Client: What chemical problem does this site on a GntR family transcriptional regulator from Pseudomonadota pose?

Target sequence: MKQSIIKKNTKILDLHPEVEERPTSYIAQIYNQIKKSLINGELKPGEKLKIDSLKEIYNVGSTPIREALTWLVADNLVQKIDQKGFVATESTIQDFKEILKTRLWIEEIAFRKSMQNKKSIDSWEEELIVLCHRMEKRDWKEEYDPSNTNSWEMIHKKFHMTLVNRCRSEYLVKFCEQLYDLNLRFRFILIKQKKSYHKRQVNTEHADILKHVLKRDENKAVNALIGHYKITDKYFDK

Starting minibinder: MEDLTRDELEDYLYAVAYRALFRSNPDADDDLKDAIMRRVERLVDEAEDNPEKNAAAIELGRRLKRGDGDVEDFLR

Co-folded model of the target and the binder:
């Protein structure tokens, strides 16, 4: 009896080689849980993150909590304040506008460099097609869960990081990723608090970016990405 | 790498077919995308039912999952 070489399975997406399908370490699991709470707003911007409280919530010792918080400090989602411990990073409208401005500057550069890099460009384009296709099958308004690599938001992050990951600068990619994560809080504020935001045609916006990438029209692709990011700003401007 | 799920094969074959079609018809509409998807689904079903007869499609999916190789060489 011959064994099938294709696994019989439900739909499982393995799209994020740089992001583990499941966290494999204890600290990474705690990191993801705290990050989930920060992004979903259960831990509020500016809130003091008391280690004793987090120990009880996650039923773990103080060392893994402290290490997970240190990873979040490196991501700029948490701040360590001298003598006060750890605090969730603020999410004011001024912070959003600074994040947006910086994203537009550095992601334009990184995206242009990615499109100009012709090595293995077919594989890069195919990955972008797969990511867009997978996003279209999912609800973009679902709750953030970084442990679920098949969620819309995790696929969405992979799509945006793929747009910039060929710029040949590890520092630039890391900056783009940090700004992506900082911006994520603001999107979830809008999802939860602004009914008009639910009318946004997110899949069409991504398809427009992809269309211009596949046409190799660098200027139109960049304009589509910039427009995609600026739509969020309209919902904060009253 | 030897563990290629049905969904992975479907997604990679779709991406190859869509990119090839897009180069010849950049304004392809939703009906054409759906036709590509239906054809890909049939190919994947056939590959699950008879992997030996469809080894080329399965190997293409494995190469694309690895990020390895030139897709155009495979489609020729």
């Amino acid at each position: 009896m011959k064994q099938s070489i294709i696994k019989k399975n439900t739909k499982i997406l393995d799209l994020h080689p740089e992001v583990e399908e499941r966290p494999t370490s204890y600290i990474a699991q705690i990191y993801n849980q705290i990050k989930k709470s920060l992004i979903n707003g259960e831990l509020k911007p500016g809130e003091k993150l008391k280690i004793d409280s987090l120990k009880e919530i996650y039923n773990v010792g103080s060392t893994p909590i402290r290490e997970a918080l240190t990873w979040l400090v490196a991501d700029n989602l948490v701040q360590k304040i001298d003598q006060k411990g750890f605090v969730a990073t603020e999410s004011t409208i001024q912070d959003f506008k600074e994040i947006l401005k910086t994203r537009l500057w550095i992601e334009e550069i990184a995206f242009r460099k990615s499109m100009q890099n012709k090595k293995s460009i077919d594989s890069w384009e195919e990955e972008l097609i797969v990511l867009c296709h997978r996003m279209e099958k999912r609800d973009w308004k679902e709750e953030y869960d970084p442990s679920n690599t098949n969620s819309w938001e995790m696929i969405h992050k992979k799509f945006h990081m793929t747009l910039v990951n060929r710029c040949r600068s590890e520092y630039l990619v890391k900056f783009c990723e940090q700004l992506y994560d900082l911006n994520l809080r603001f999107r979830f504020i809008l999802i939860k608090q602004k009914k008009s935001y639910h009318k946004r045609q997110v899949n069409t916006e991504h398809a427009d970016i992809l269309k211009h990438v596949l046409k190799r029209d660098e200027n139109k692709a960049v304009n589509a990405l910039i427009g995609h990011y600026k739509i969020t700003d309209k919902y904060f401007d009253k | 790498m030897e563990d290629l799920t049905r969904d992975e094969l479907e997604d990679y074959l779709y991406a190859v077919a869509y990119r090839a079609l897009f180069r010849s018809n950049p304004d392809a509409d939703d009906d054409l995308k759906d036709a590509i998807m239906r054809r890909v689904e049939r190919l994947v079903d056939e590959a699950e039912d008879n992997p030996e007869k469809n080894a080329a499609a399965i190997e293409l999916g494995r190469r694309l999952k690895r990020g390895d190789g030139d897709v155009e060489d495979f489609l020729r």

Consultant: The site is mostly helical, with hydrophobic side chains set among opposite charges. The target's I129, V130 and L214 lie between acidic D122, E125 and E126 and basic R134, K137, K211, K215 and R216. All structures and outcomes here are computed, and none is measured.

Client: The binder's R23 forms a salt bridge with target D122 but sits near positive R216. Does R23K weaken or strengthen association?

Consultant: Neither, in the prediction, so the parent, our best design so far, stays. Lysine only grazes D122, suggesting that this bridge is dispensable.

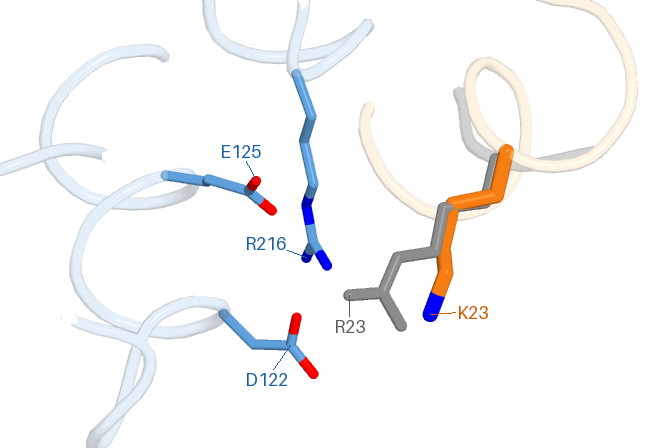
R23K near target D122, E125 and R216, with the old side chain gray, the new one orange and target residues blue. These views use one predicted model apiece and draw its polar contacts as dashes; the text goes by what most predictions agree on, which may be fewer bonds.

Client: What does E8K with R23A do to affinity? E8 brushes target R134, and R23 bridges to D122.

Consultant: Predicted affinity decreases, and the binder has no reliable placement. Adding a positive charge near R134 or removing one near D122 could be responsible.

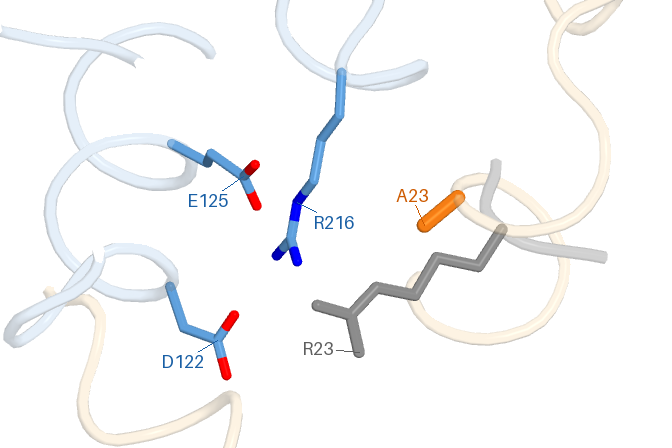
R23A overlaid on the parent's pose, near target D122, E125 and R216.

Client: F22 rests against target K211, L214 and K215. How does F22I alter recognition?

Consultant: Predicted recognition is about unchanged. Isoleucine keeps only L214, but the binder shifts and its P26 meets K215, perhaps compensating.

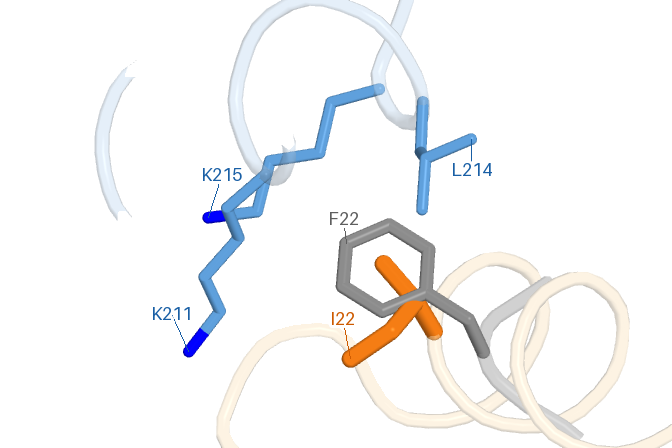
F22I beside target K211, L214 and K215.

Client: D11 touches target V130 and pairs with R134 and K137. Does D11K strengthen or weaken association?

Consultant: The model has it weakening, with no dependable pose. Lysine likely replaces two attractions with repulsion.

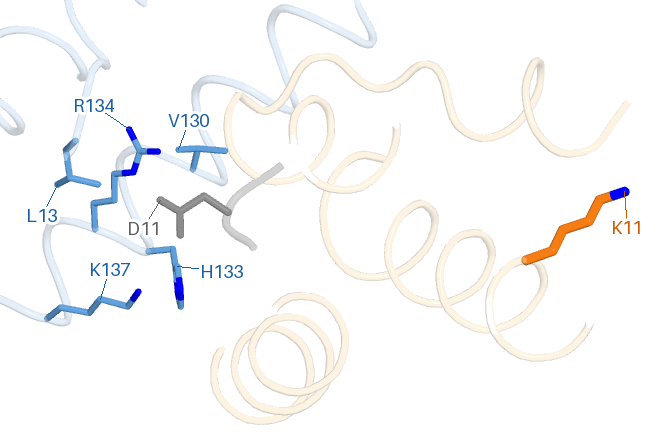
D11K overlaid on the parent's pose, near target V130, R134 and K137.

Client: And affinity with D11Y, replacing that same bridging aspartate?

Consultant: Computed affinity decreases, again without a settled pose. Tyrosine is uncharged, so both variants may suffer from losing the carboxylate.

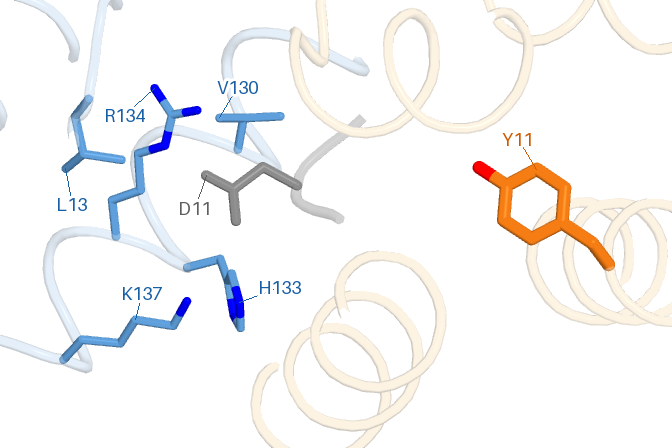
D11Y overlaid on the parent's pose, near target V130, R134 and K137.

Client: Y12 lies against target V130. How does Y12F affect recognition?

Consultant: Predicted recognition improves greatly, and this becomes the parent. F12 has no lasting target contact, but the binder shifts: its E10 hydrogen-bonds to H133, P26 meets K215, and K65 pairs with E126. Removing the hydroxyl may allow better seating.

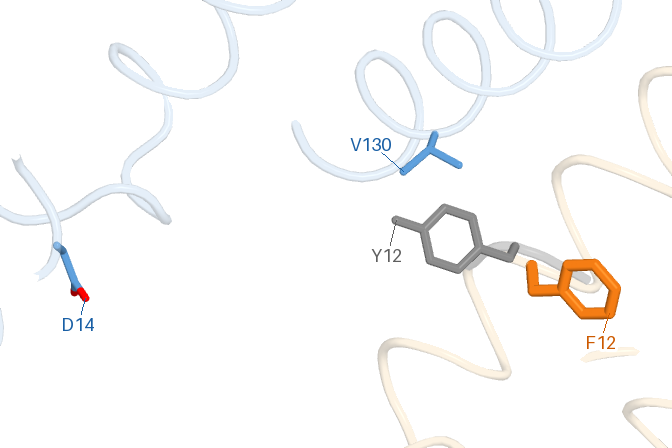
Y12F near target D14 and V130.

Client: A35, in the binder's second helix, has no steady target contact. What does A35R do to association?

Consultant: Little either way, by prediction, so the parent stays. Arginine finds no partner either, and binder P26 and D27 lose target K215 at no evident cost.

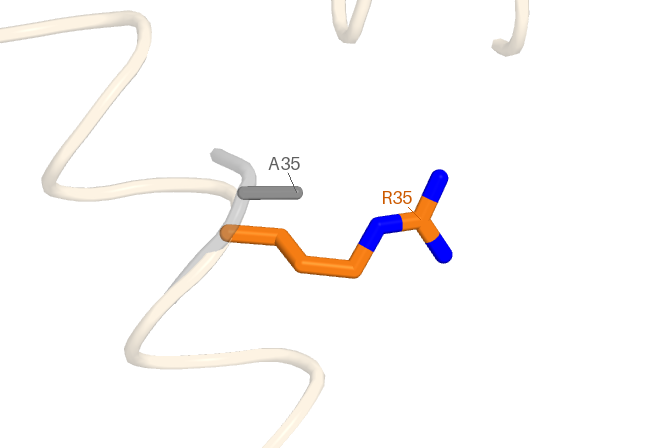
A35R, with no target residue close enough to draw.

Client: Y14 covers target I129 and H133. What happens to affinity with Y14H?

Consultant: Modelled affinity decreases. Histidine keeps H133 but loses I129, so the larger ring probably matters for spanning both.

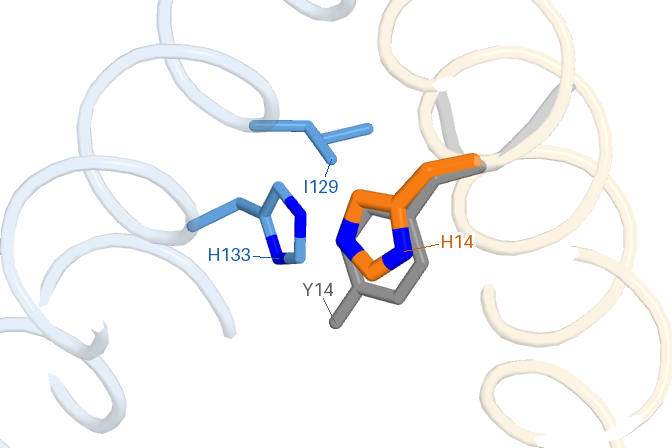
Y14H beside target I129 and H133, with the parent overlaid on the new pose.

Client: How does D7N with R19Y alter recognition? D7 has no steady partner; R19 touches target I129 and bridges to D122, E125 and E126, near R216.

Consultant: Predicted recognition is much the same, and neither change is kept. N7 skims K137. Y19 hydrogen-bonds to D122 and E125 and rests on E126, I129 and L214, perhaps offsetting the lost bridges and lost contacts from binder A15 and P26.

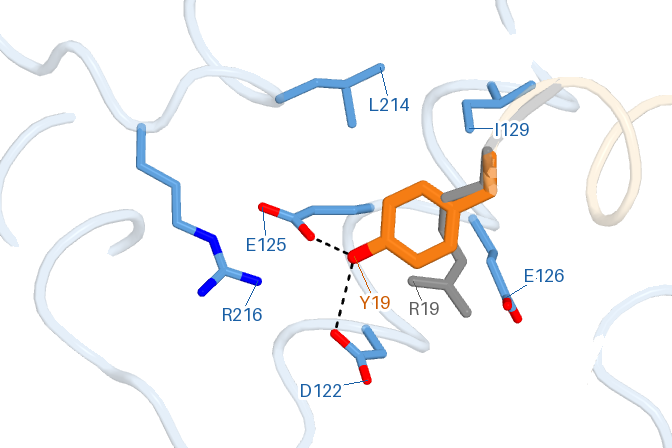
R19Y near target D122, E125, E126, I129 and L214, with the parent overlaid.

Client: What about association with R19F and F22K? R19 faces the target's acidic cluster, and F22 its K211, L214 and K215.

Consultant: It is predicted to weaken sharply, in a different pose. F19 moves to L210, K211 and L214, while K22 pairs with E136. Phenylalanine cannot hydrogen-bond to the acids, and lysine seems ill suited to a basic neighbourhood, but their effects cannot be separated.

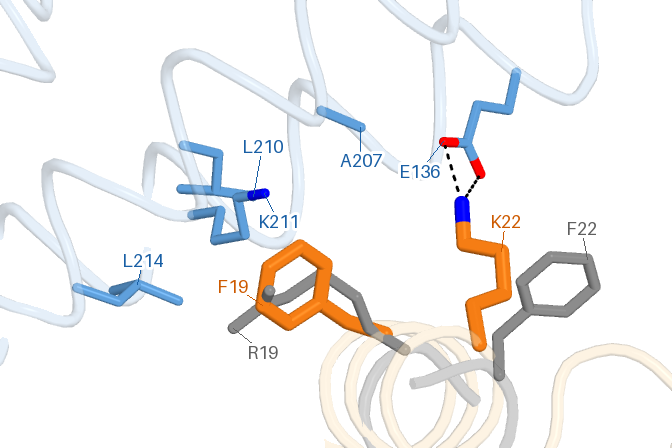
R19F and F22K near target E136, L210, K211 and L214, with the parent overlaid.

Client: How does affinity respond to A35R with K65R? A35 has no target partner, and K65 bridges to target E126.

Consultant: Predicted affinity increases, and both changes enter the parent. R35 remains unengaged, R65 keeps the bridge, and the pose shifts, taking binder P26 off K215. A35R alone made little difference, which points to K65R or the combination, though the contacts don't explain the gain.

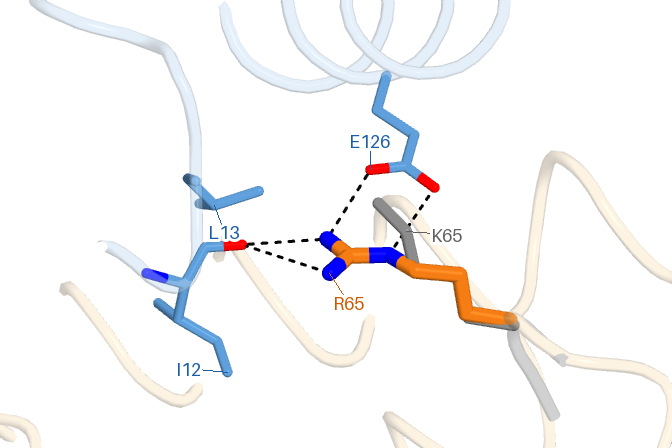
K65R near target I12, L13 and E126, with the parent overlaid.

Client: E10 hydrogen-bonds to target H133 and pairs with K137, while R65 pairs with E126. How does E10Q with R65Y alter recognition?

Consultant: Computed recognition worsens greatly, leaving the pose uncertain. Two charge pairs go at once, a plausible cause, though neither change is tested alone.

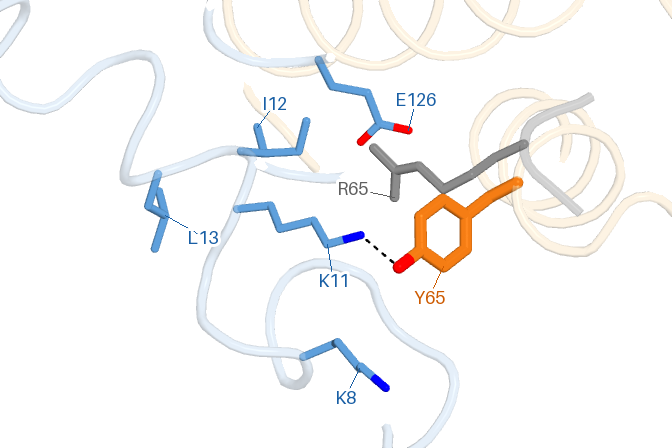
R65Y near target K8, K11, I12, L13 and E126.

Client: I58, in the third helix, makes no steady target contact. Does I58L strengthen or weaken association?

Consultant: It weakens it, in the model. Leucine makes no steady contact either, and binder R19 gains packing on target E126, so the contacts leave this unexplained.

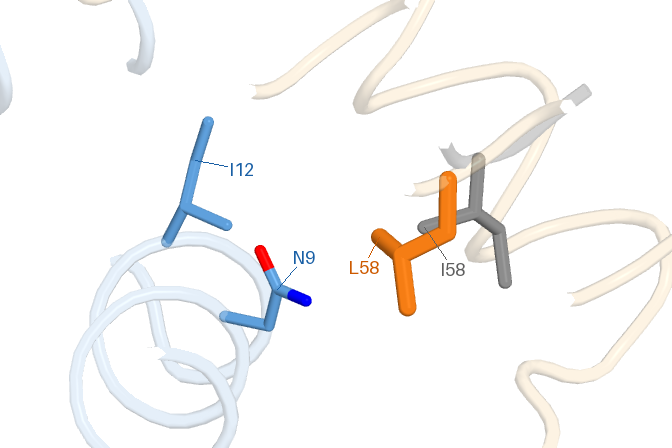
I58L near target N9 and I12.

Client: F22 still touches target K211, L214 and K215. What does F22M do to affinity?

Consultant: Predicted affinity increases, giving a new parent. Methionine keeps L214 and K215, although binder K33 loses a bridge to E136. A flexible hydrophobic chain may fit this surface better than a rigid ring.

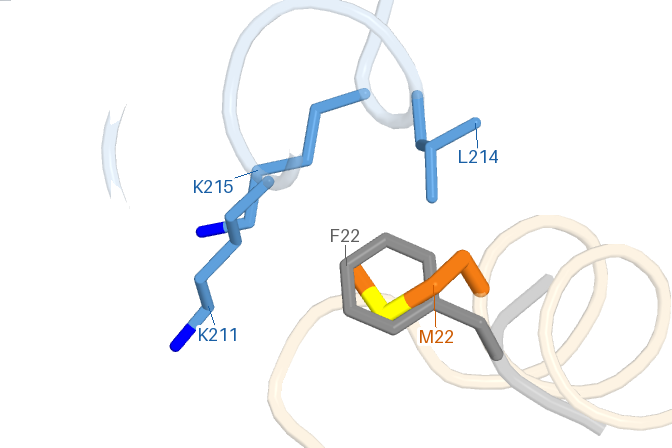
F22M beside target K211, L214 and K215.

Client: With M22 on target L214 and K215, how does M22I alter recognition?

Consultant: Modelled recognition is about unchanged, so methionine stays. Isoleucine adds K211, binder P26 and A28 form backbone hydrogen bonds with K215 and K211, and K33 regains E136, while D27 loses K215. The position seems to accept several hydrophobic shapes.

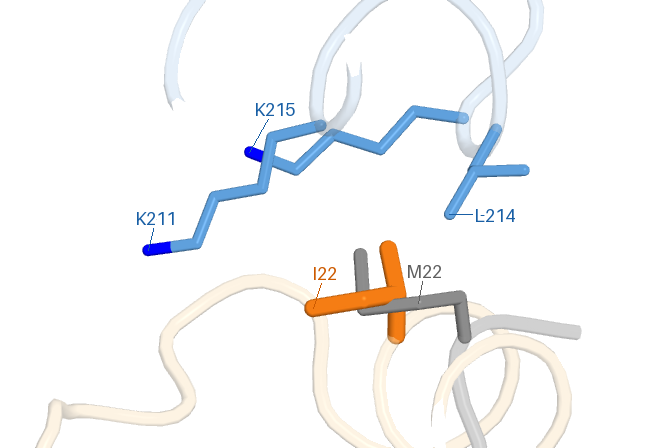
M22I beside target K211, L214 and K215.

Client: R65 pairs with target E126. Does reverting it, R65K, strengthen or weaken association?

Consultant: Neither, as predicted, and arginine stays. Lysine keeps the bridge, so either positive residue seems adequate here, and the earlier gain cannot be credited confidently to arginine alone.

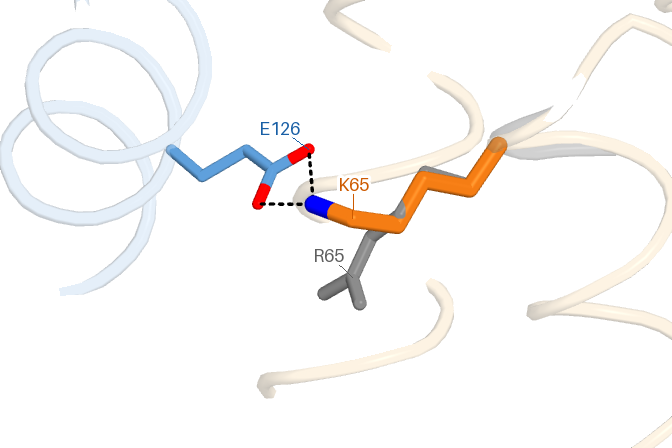
R65K beside target E126.

Client: A15 sits against target E126 and I129. What is the effect of A15V on affinity?

Consultant: Computed affinity decreases. Valine keeps both and adds target L13, and binder E10 and Y18 gain packing, but R19 trades its D122 salt bridge for a backbone hydrogen bond. The extra bulk may disturb the helix's seating.

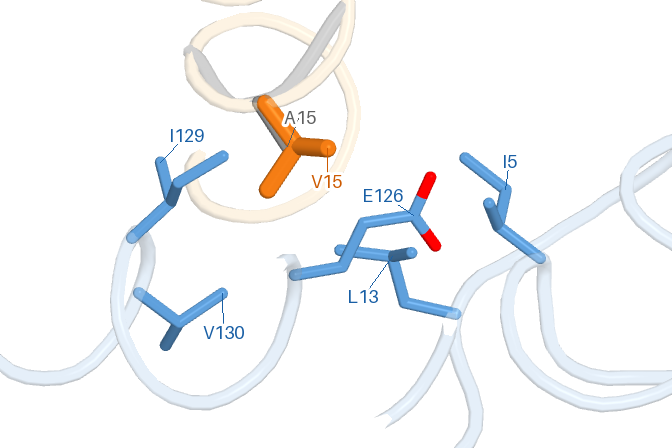
A15V near target L13, E126, I129 and V130, with the parent overlaid.

Client: Y14 covers target I129 and H133, and Y18 covers I129 and L214. How does Y14K with Y18L alter recognition?

Consultant: Predicted recognition worsens greatly. K14 hydrogen-bonds to H133 but loses I129 and approaches positive K137. L18 keeps only I129, and binder E10 loses its hydrogen bond to H133. Reduced hydrophobic cover and charge repulsion may both contribute.

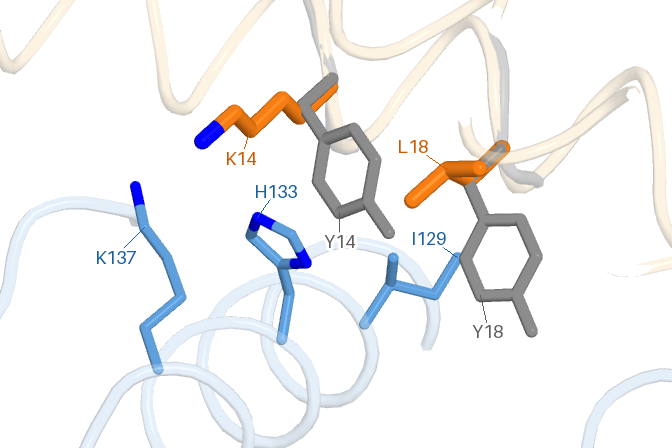
Y14K and Y18L near target I129, H133 and K137, with the parent overlaid.

Client: Which design comes out best?

Consultant: The one carrying Y12F, F22M, A35R and K65R, predicted to bind far better than the start, with a confidently modelled interface.

Final sequence: MEDLTRDELEDFLYAVAYRALMRSNPDADDDLKDRIMRRVERLVDEAEDNPEKNAAAIELGRRLRRGDGDVEDFLR

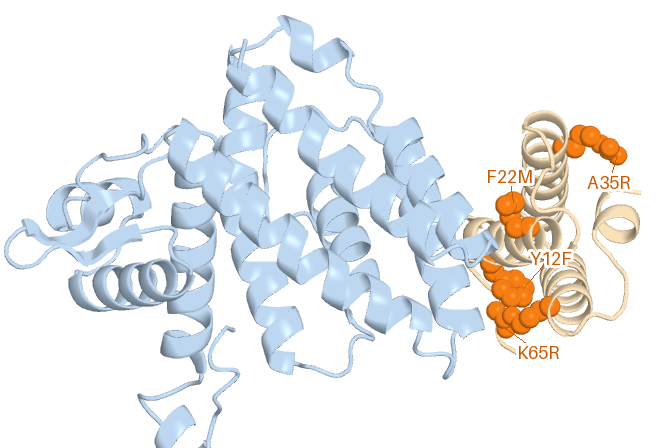
The final complex, with the target pale blue, the binder pale orange and changed side chains as orange spheres.

Client: So what does this target want from a binder?

Consultant: The predictions favor a first helix with a hydrophobic centre and matched charges on either side. Binder Y14 and Y18 cover target I129, H133 and L214, with a small alanine at 15 and a hydrophobic residue such as methionine at 22. Phenylalanine is favored over tyrosine at 12, apparently for overall seating.

Acidic E10 and D11 face the target's K137 and R134. Its acidic cluster suits arginine or lysine at binder position 65 and a hydrogen-bond donor at 19, either arginine or, in the one pairing tried, tyrosine.

The predictions argue against losing the acid at 11, shrinking the ring at 14, enlarging 15 or putting leucine at 58. They also disfavor removing the charges at 10 and 65 together, or combining a nonpolar 19 with a positive 22. More contacts alone do not ensure better predicted binding.